The target is a bacterial protein containing a dinitrogenase iron-molybdenum cofactor biosynthesis domain. Its binding site is made mostly of loops, with a few helical residues, and mixes nonpolar and charged side chains.

Target sequence: MNNAASLGSLILPLNLSRQVQEGTPSAFDCGYFSMRLAFPVWENRISPVLDTATRFLIVDVDDHGEPSRLELLLDGNDISRKCRKIGSLGVNGVICGAVTRRFSEMLAERGIHVVPGVSGRPDEILDAWLEGRLIDPRFLMPGWSIDVLQERIRGLRLKTRAALRSEEAK

Starting design, a 77-residue minibinder: MSKKRKKVLKKYEKEMRKAAKEYGGKFDDILNTHIEVLKEFAEDNPEYSEEQLKKWFELFLEPFKEQLKKLNEEEKQ

All structures and binding effects described here are computed, not measured. The binder meets the site mainly through its second and third helices. Each candidate adds mutations to the incumbent, the best design so far, and is compared with it.

The first candidate changes histidine 34 to phenylalanine, aspartate 44 to glutamate and lysine 55 to methionine. His34 touches target Val49 and hydrogen-bonds to Thr52, Asp44 pairs with target Arg101, and Lys55 has no stable partner. The takeaway: predicted binding deteriorates sharply, and the starting design stays. The variant cannot be placed reliably on the target, so its contacts offer no explanation.

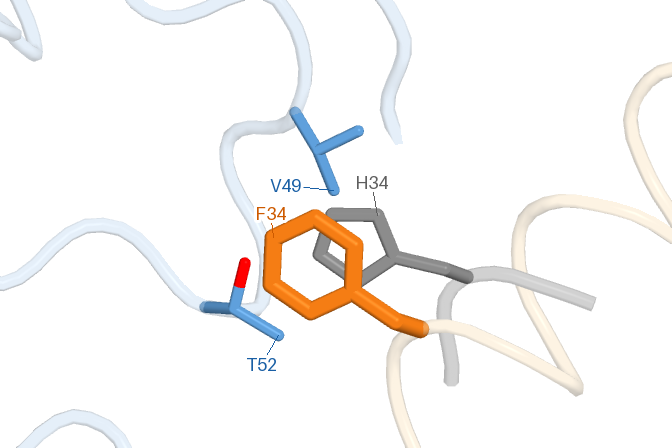
Histidine 34 to phenylalanine, with the old side chain gray, the new one orange, and target Val49 and Thr52 blue. Here and below, any dashes link polar atoms that lie close in one sampled model; the text goes by what most predictions agree on, which may be fewer bonds.

Next come aspartate 29 to glutamate, tyrosine 48 to lysine and leucine 59 to tyrosine. The original residues contact target Asn77, Gly143 and Pro142, respectively. Against the target, these mutations make for a better predicted binder, which becomes the incumbent. Glu29 touches Asn77 without the earlier hydrogen bond, Lys48 keeps a bond to the Gly143 backbone, and Tyr59 spreads across target Pro48, Ser119, Met141 and Pro142. The ring's wider coverage plausibly helps, though its contribution is not isolated.

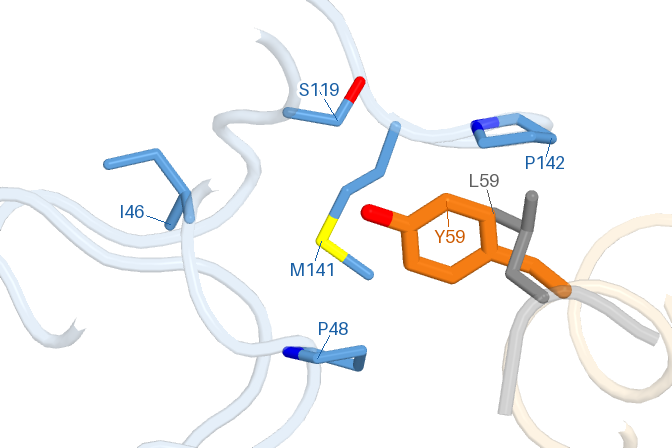
Leucine 59 to tyrosine, with target Ile46, Pro48, Ser119, Met141 and Pro142.

Glutamate 29 to aspartate, isoleucine 30 to methionine and glutamate 36 to arginine follow. Glu29 touches target Asn77, Ile30 meets target Thr52, and Glu36 lies against target Thr100 while pairing with Arg102. The computed verdict is inconsequential, and the incumbent stays. Asp29 grazes Asn77, Met30 keeps Thr52, and Arg36 retains only Thr100, suggesting that the Arg102 salt bridge is dispensable.

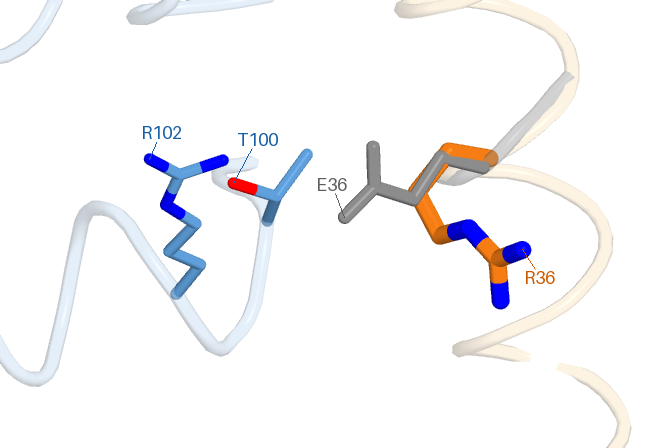
Glutamate 36 to arginine, with target Thr100 and Arg102.

Another candidate changes threonine 33 to isoleucine, lysine 55 to glutamate and glutamine 67 to histidine. Thr33 rests on target Asp51 and Thr52, Lys55 brushes target Pro142, and Gln67 touches target Trp42 and hydrogen-bonds to the Thr52 backbone. In silico, affinity is on par with the incumbent, which remains. Ile33 keeps the same neighbours, Glu55 stays marginal, and His67 holds Trp42 without the hydrogen bond. Largely unchanged packing may explain the tie.

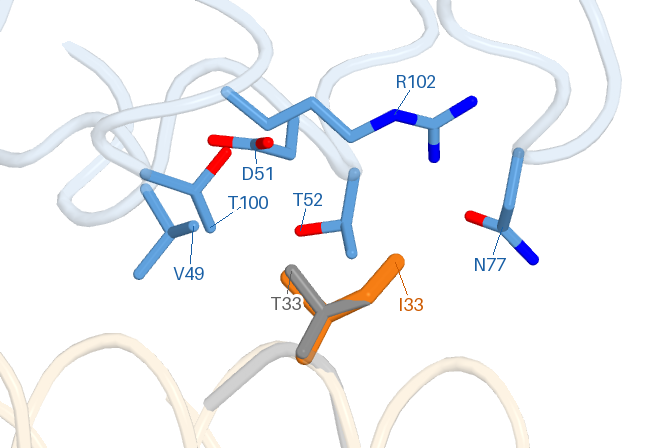
Threonine 33 to isoleucine, with target Val49, Asp51, Thr52, Asn77, Thr100 and Arg102.

The next mutations are histidine 34 to tyrosine, aspartate 44 to tryptophan and phenylalanine 60 to isoleucine. His34 contacts target Val49 and Thr52, Asp44 pairs with target Arg101, and Phe60 sits among target Pro48, Val49, Ala98 and Met141. The modelled interaction is preserved, and the incumbent is kept. Tyr34 retains Val49, Trp44 leans on Arg101, and Ile60 reaches only Pro48. Binder Glu40 also loses its salt bridge, but new packing of binder Val37 against target Val99 and Thr100 may compensate.

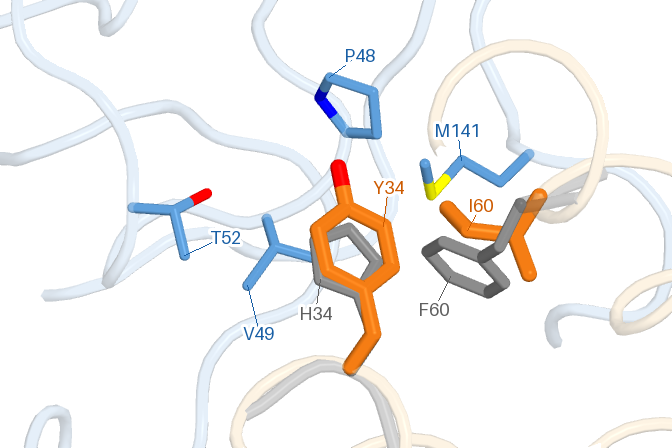
Phenylalanine 60 to isoleucine and histidine 34 to tyrosine, with the old binder overlaid on the new pose beside target Pro48, Val49, Thr52 and Met141.

Glutamate 29 to isoleucine is then combined with glutamate 40 to leucine and glutamate 43 to leucine. Glu29 touches target Asn77. Binder Glu40 and Glu43 both form salt bridges with target Arg101, and Glu40 also bonds to its backbone and touches target Thr100. Predicted engagement wanes severely, and the candidate is dropped. Ile29 still meets Asn77, but Leu40 keeps only Thr100 and Leu43 has no lasting contact. Leucine offers neither charge nor side-chain hydrogen bonds, so the lost hold on Arg101 is the likely cost.

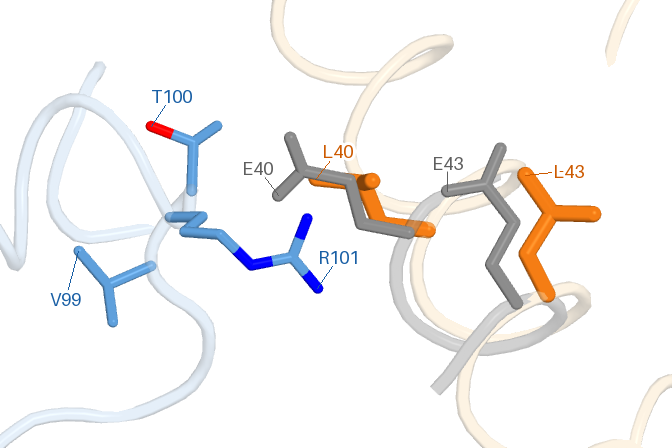
Glutamate 40 to leucine and glutamate 43 to leucine, with target Val99, Thr100 and Arg101.

The following candidate changes histidine 34 to asparagine, phenylalanine 41 to threonine and proline 63 to glutamine. His34 meets target Val49 and Thr52, Phe41 rests on target Trp144, and Pro63 on target Pro48. The takeaway here is that predicted binding deteriorates, so the incumbent stands. Asn34 only skims Val49 and Thr41 loses Trp144, while Gln63 keeps Pro48 and hydrogen-bonds to target Arg45. Losing the aromatic contact may outweigh that new bond.

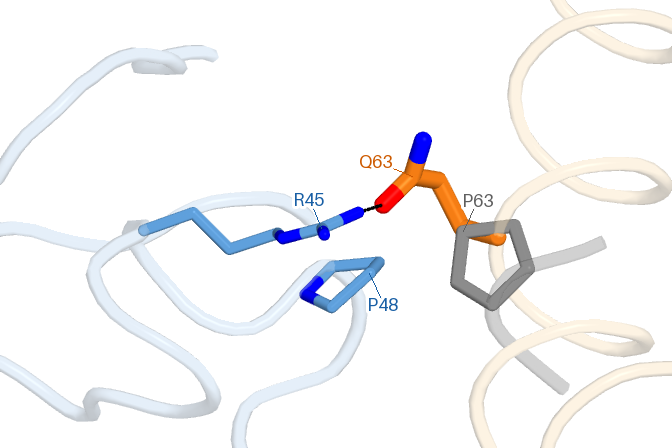
Proline 63 to glutamine, with target Arg45 and Pro48.

Next are glutamate 40 to arginine, glutamate 66 to alanine and lysine 70 to asparagine. The old residues form salt bridges with target Arg101, Arg45 and Glu43, respectively. These mutations make for a far worse predicted binder and are discarded. Arg40 and Asn70 find no steady partner, Ala66 touches target Trp42, and binder Glu43 and Asp44 also lose their bridges to Arg101. Repulsion between Arg40 and target Arg101 may compound the loss of charge pairs.

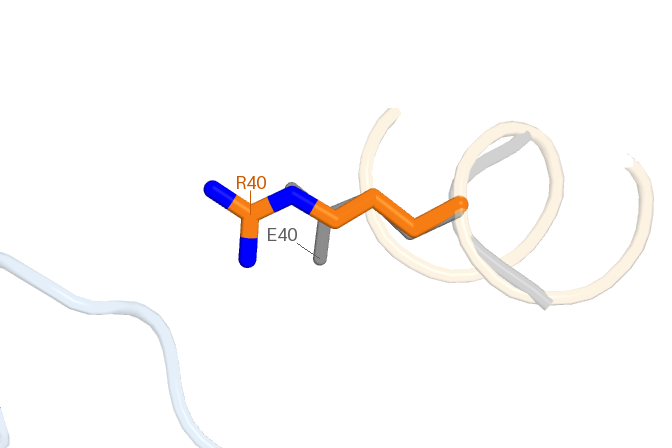
Glutamate 40 to arginine, with the old binder overlaid on the new pose and no target residue near enough to draw.

Another set is glutamate 29 to isoleucine, glutamate 40 to lysine and tyrosine 59 to leucine. Glu29 meets target Asn77, Glu40 holds target Arg101, and Tyr59 covers target Pro48, Ser119, Met141 and Pro142. The computed verdict is strongly detrimental, leaving the incumbent in place. No dependable bound arrangement emerges. A positive charge facing Arg101 is again a reasonable suspect, perhaps alongside the missing tyrosine ring.

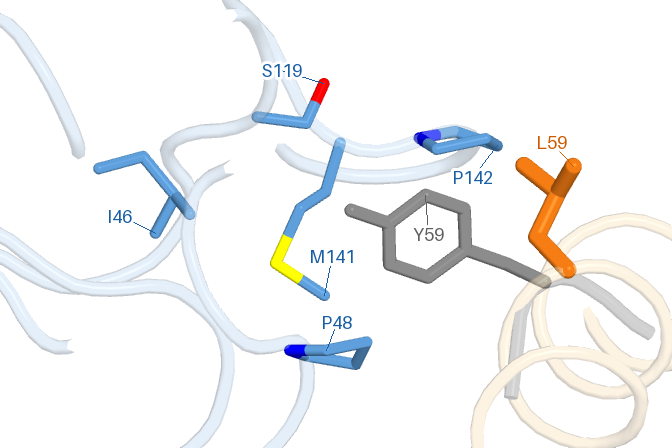
Tyrosine 59 to leucine, with the variant overlaid on the earlier pose beside target Ile46, Pro48, Ser119, Met141 and Pro142.

On the third helix, a candidate changes lysine 55 to valine, proline 63 to methionine and glutamine 67 to isoleucine. Lys55 grazes target Pro142, Pro63 touches target Pro48, and Gln67 contacts target Trp42 and the Thr52 backbone. In silico, affinity improves over the incumbent, and all three mutations are carried forward. Val55 settles against target Pro142 and Gly143, Met63 spans target Trp42, Arg45 and Pro48, and Ile67 meets Trp42 and Pro48. Together, the added nonpolar packing probably more than repays the lost hydrogen bond to Thr52.

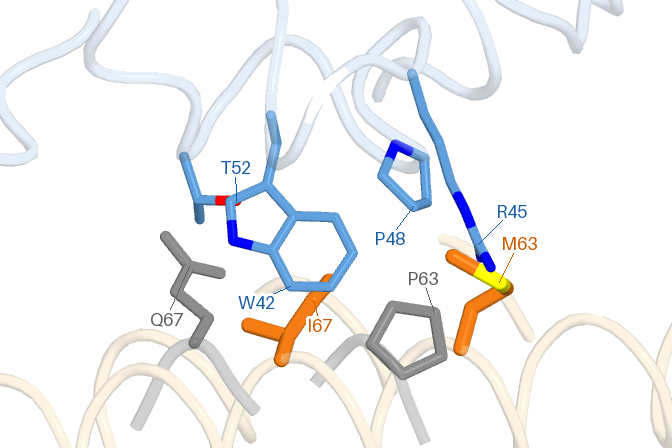
Proline 63 to methionine and glutamine 67 to isoleucine, with target Trp42, Arg45, Pro48 and Thr52.

Glutamate 40 to tryptophan, isoleucine 67 to proline and glutamate 74 to arginine come next. Glu40 holds target Arg101, Ile67 lies on target Trp42 and Pro48, and Glu74 sits near the like-charged target Glu43. The modelled interaction is greatly weakened, and the mutations are not kept. With no trustworthy placement, only general chemistry suggests why: tryptophan cannot form the Arg101 salt bridge, and proline may distort the third helix.

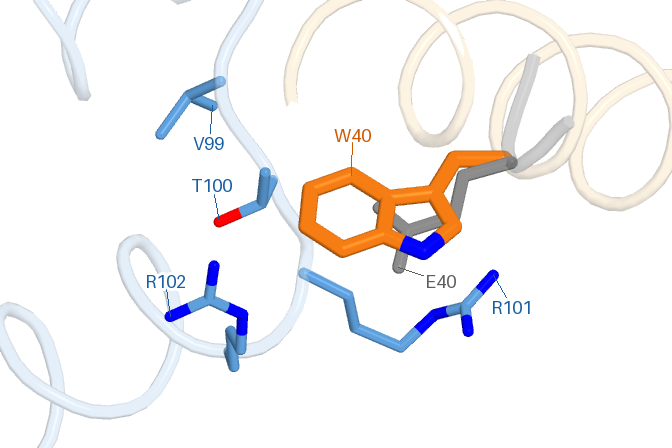
Glutamate 40 to tryptophan, with the variant overlaid on the earlier pose beside target Val99, Thr100, Arg101 and Arg102.

The next candidate changes glutamate 29 to alanine, valine 37 to leucine and glutamate 47 to aspartate. In this incumbent, Glu29 hydrogen-bonds to target Asn77, Val37 touches target Thr100, and Glu47 brushes target Ser145. Predicted engagement persists essentially unchanged, so the incumbent stays. Ala29 and Asp47 lose contact, while Leu37 reaches target Val49, Ala98, Val99 and Thr100. The gains and losses may cancel, or each may matter little.

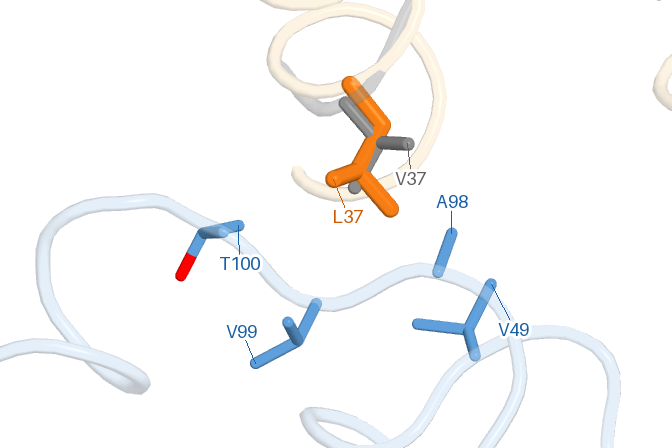
Valine 37 to leucine, with target Val49, Ala98, Val99 and Thr100.

Histidine 34 to asparagine returns, now with valine 55 to isoleucine and tryptophan 56 to valine. His34 touches target Val49, Val55 and Trp56 share target Pro142 and Gly143, and Trp56 also reaches target Ala98 and Trp144. The takeaway: predicted binding holds steady, with no change of incumbent. Asn34 hardly reaches Val49, Ile55 keeps Pro142, and Val56 keeps Gly143 and Trp144. Binder Val37 shifts onto Val49 and Ala98, possibly compensating. Since Asn34 is tolerated here, its earlier companions, Thr41 and Gln63, look likelier causes of that candidate's decline.

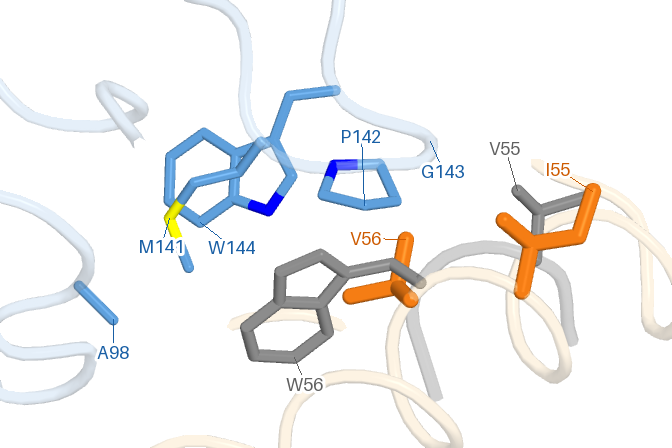
Tryptophan 56 to valine and valine 55 to isoleucine, with target Ala98, Met141, Pro142, Gly143 and Trp144.

Then come glutamate 29 to glutamine, glutamate 43 to glutamine and methionine 63 to phenylalanine. Glu29 bonds to target Asn77, binder Glu43 pairs with target Arg101, and Met63 covers target Trp42, Arg45 and Pro48. The set makes for an essentially unchanged predicted binder and is not adopted. Gln29 hydrogen-bonds to the Asn77 backbone, Gln43 to Arg101, and Phe63 covers the same patch as methionine. Each replacement seems to do much of its predecessor's job.

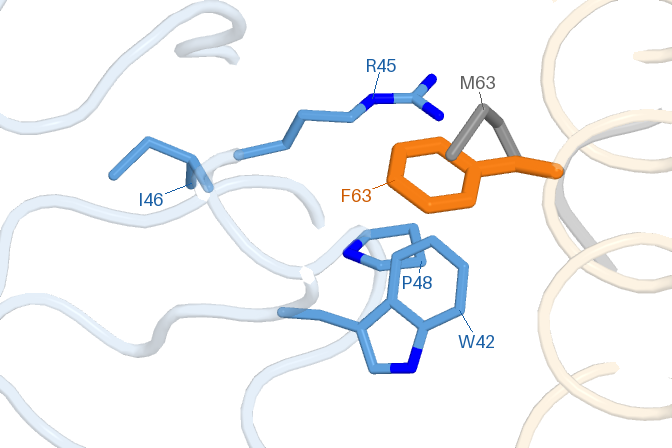
Methionine 63 to phenylalanine, with target Trp42, Arg45, Ile46 and Pro48.

A further candidate changes tyrosine 59 to tryptophan, phenylalanine 60 to valine and isoleucine 67 to tryptophan. Tyr59 rests on target Met141 and Pro142, Phe60 on target Val49, and Ile67 on target Trp42 and Pro48. The computed verdict is inconsequential, and the incumbent remains. Trp59 adds target Pro48 and Ser119, Val60 loses contact, and Trp67 keeps only Trp42. Packing appears to be redistributed without net benefit.

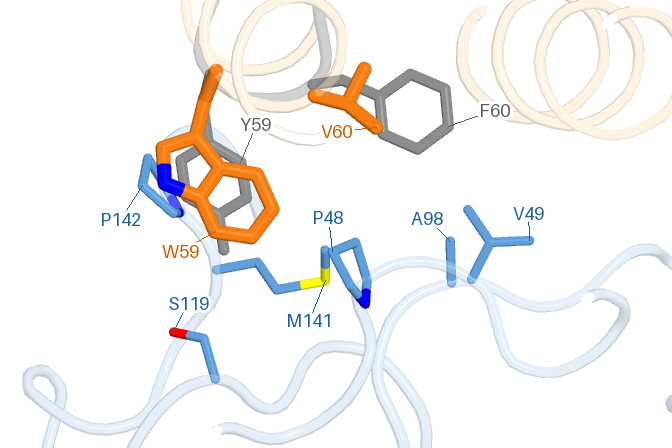
Tyrosine 59 to tryptophan and phenylalanine 60 to valine, with target Pro48, Val49, Ala98, Ser119, Met141 and Pro142.

The best design overall differs from the start by carrying Glu29, Lys48, Val55, Tyr59, Met63 and Ile67. It is predicted to bind far better, with a confidently modelled interface.

Final sequence: MSKKRKKVLKKYEKEMRKAAKEYGGKFDEILNTHIEVLKEFAEDNPEKSEEQLKVWFEYFLEMFKEILKKLNEEEKQ

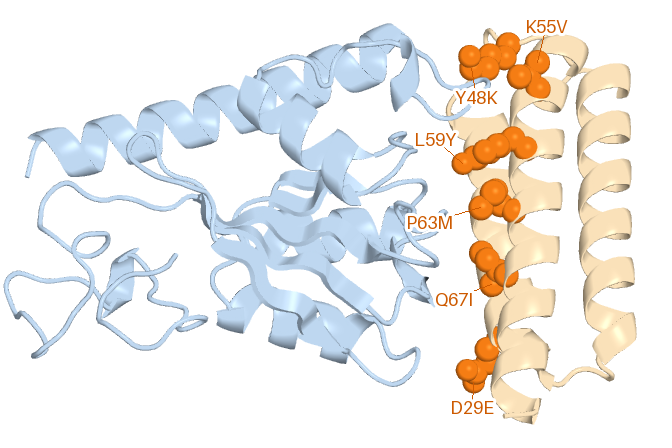
The final complex, with the target pale blue, the binder pale orange, and side chains that differ from the start as orange spheres.

The predictions favor an acidic second helix facing target Arg101, above all binder Glu40, which engages both its charge and its backbone. Every candidate replacing Glu40 fares far worse, although each carries other mutations too. Binder Glu43 and Asp44 support this contact, and either can lose its charge in some combinations.

They also favor broad nonpolar packing from the third helix: an aromatic ring at binder position 59 over target Met141 and Pro142, valine or isoleucine at 55 beside target Pro142, and sizeable hydrophobic residues at 63 and 67 against the target's Trp42 and Pro48 patch. These features arrive in groups, so individual credit is uncertain, and further bulk brings no evident gain. Binder Phe41, against target Trp144, seems worth keeping, while positions 30, 33, 36, 37, 56 and 60 accept the substitutions tried. The predictions argue most against a positive or nonpolar residue at position 40, and more tentatively against proline at 67 or removing the charges at 66 and 70 together.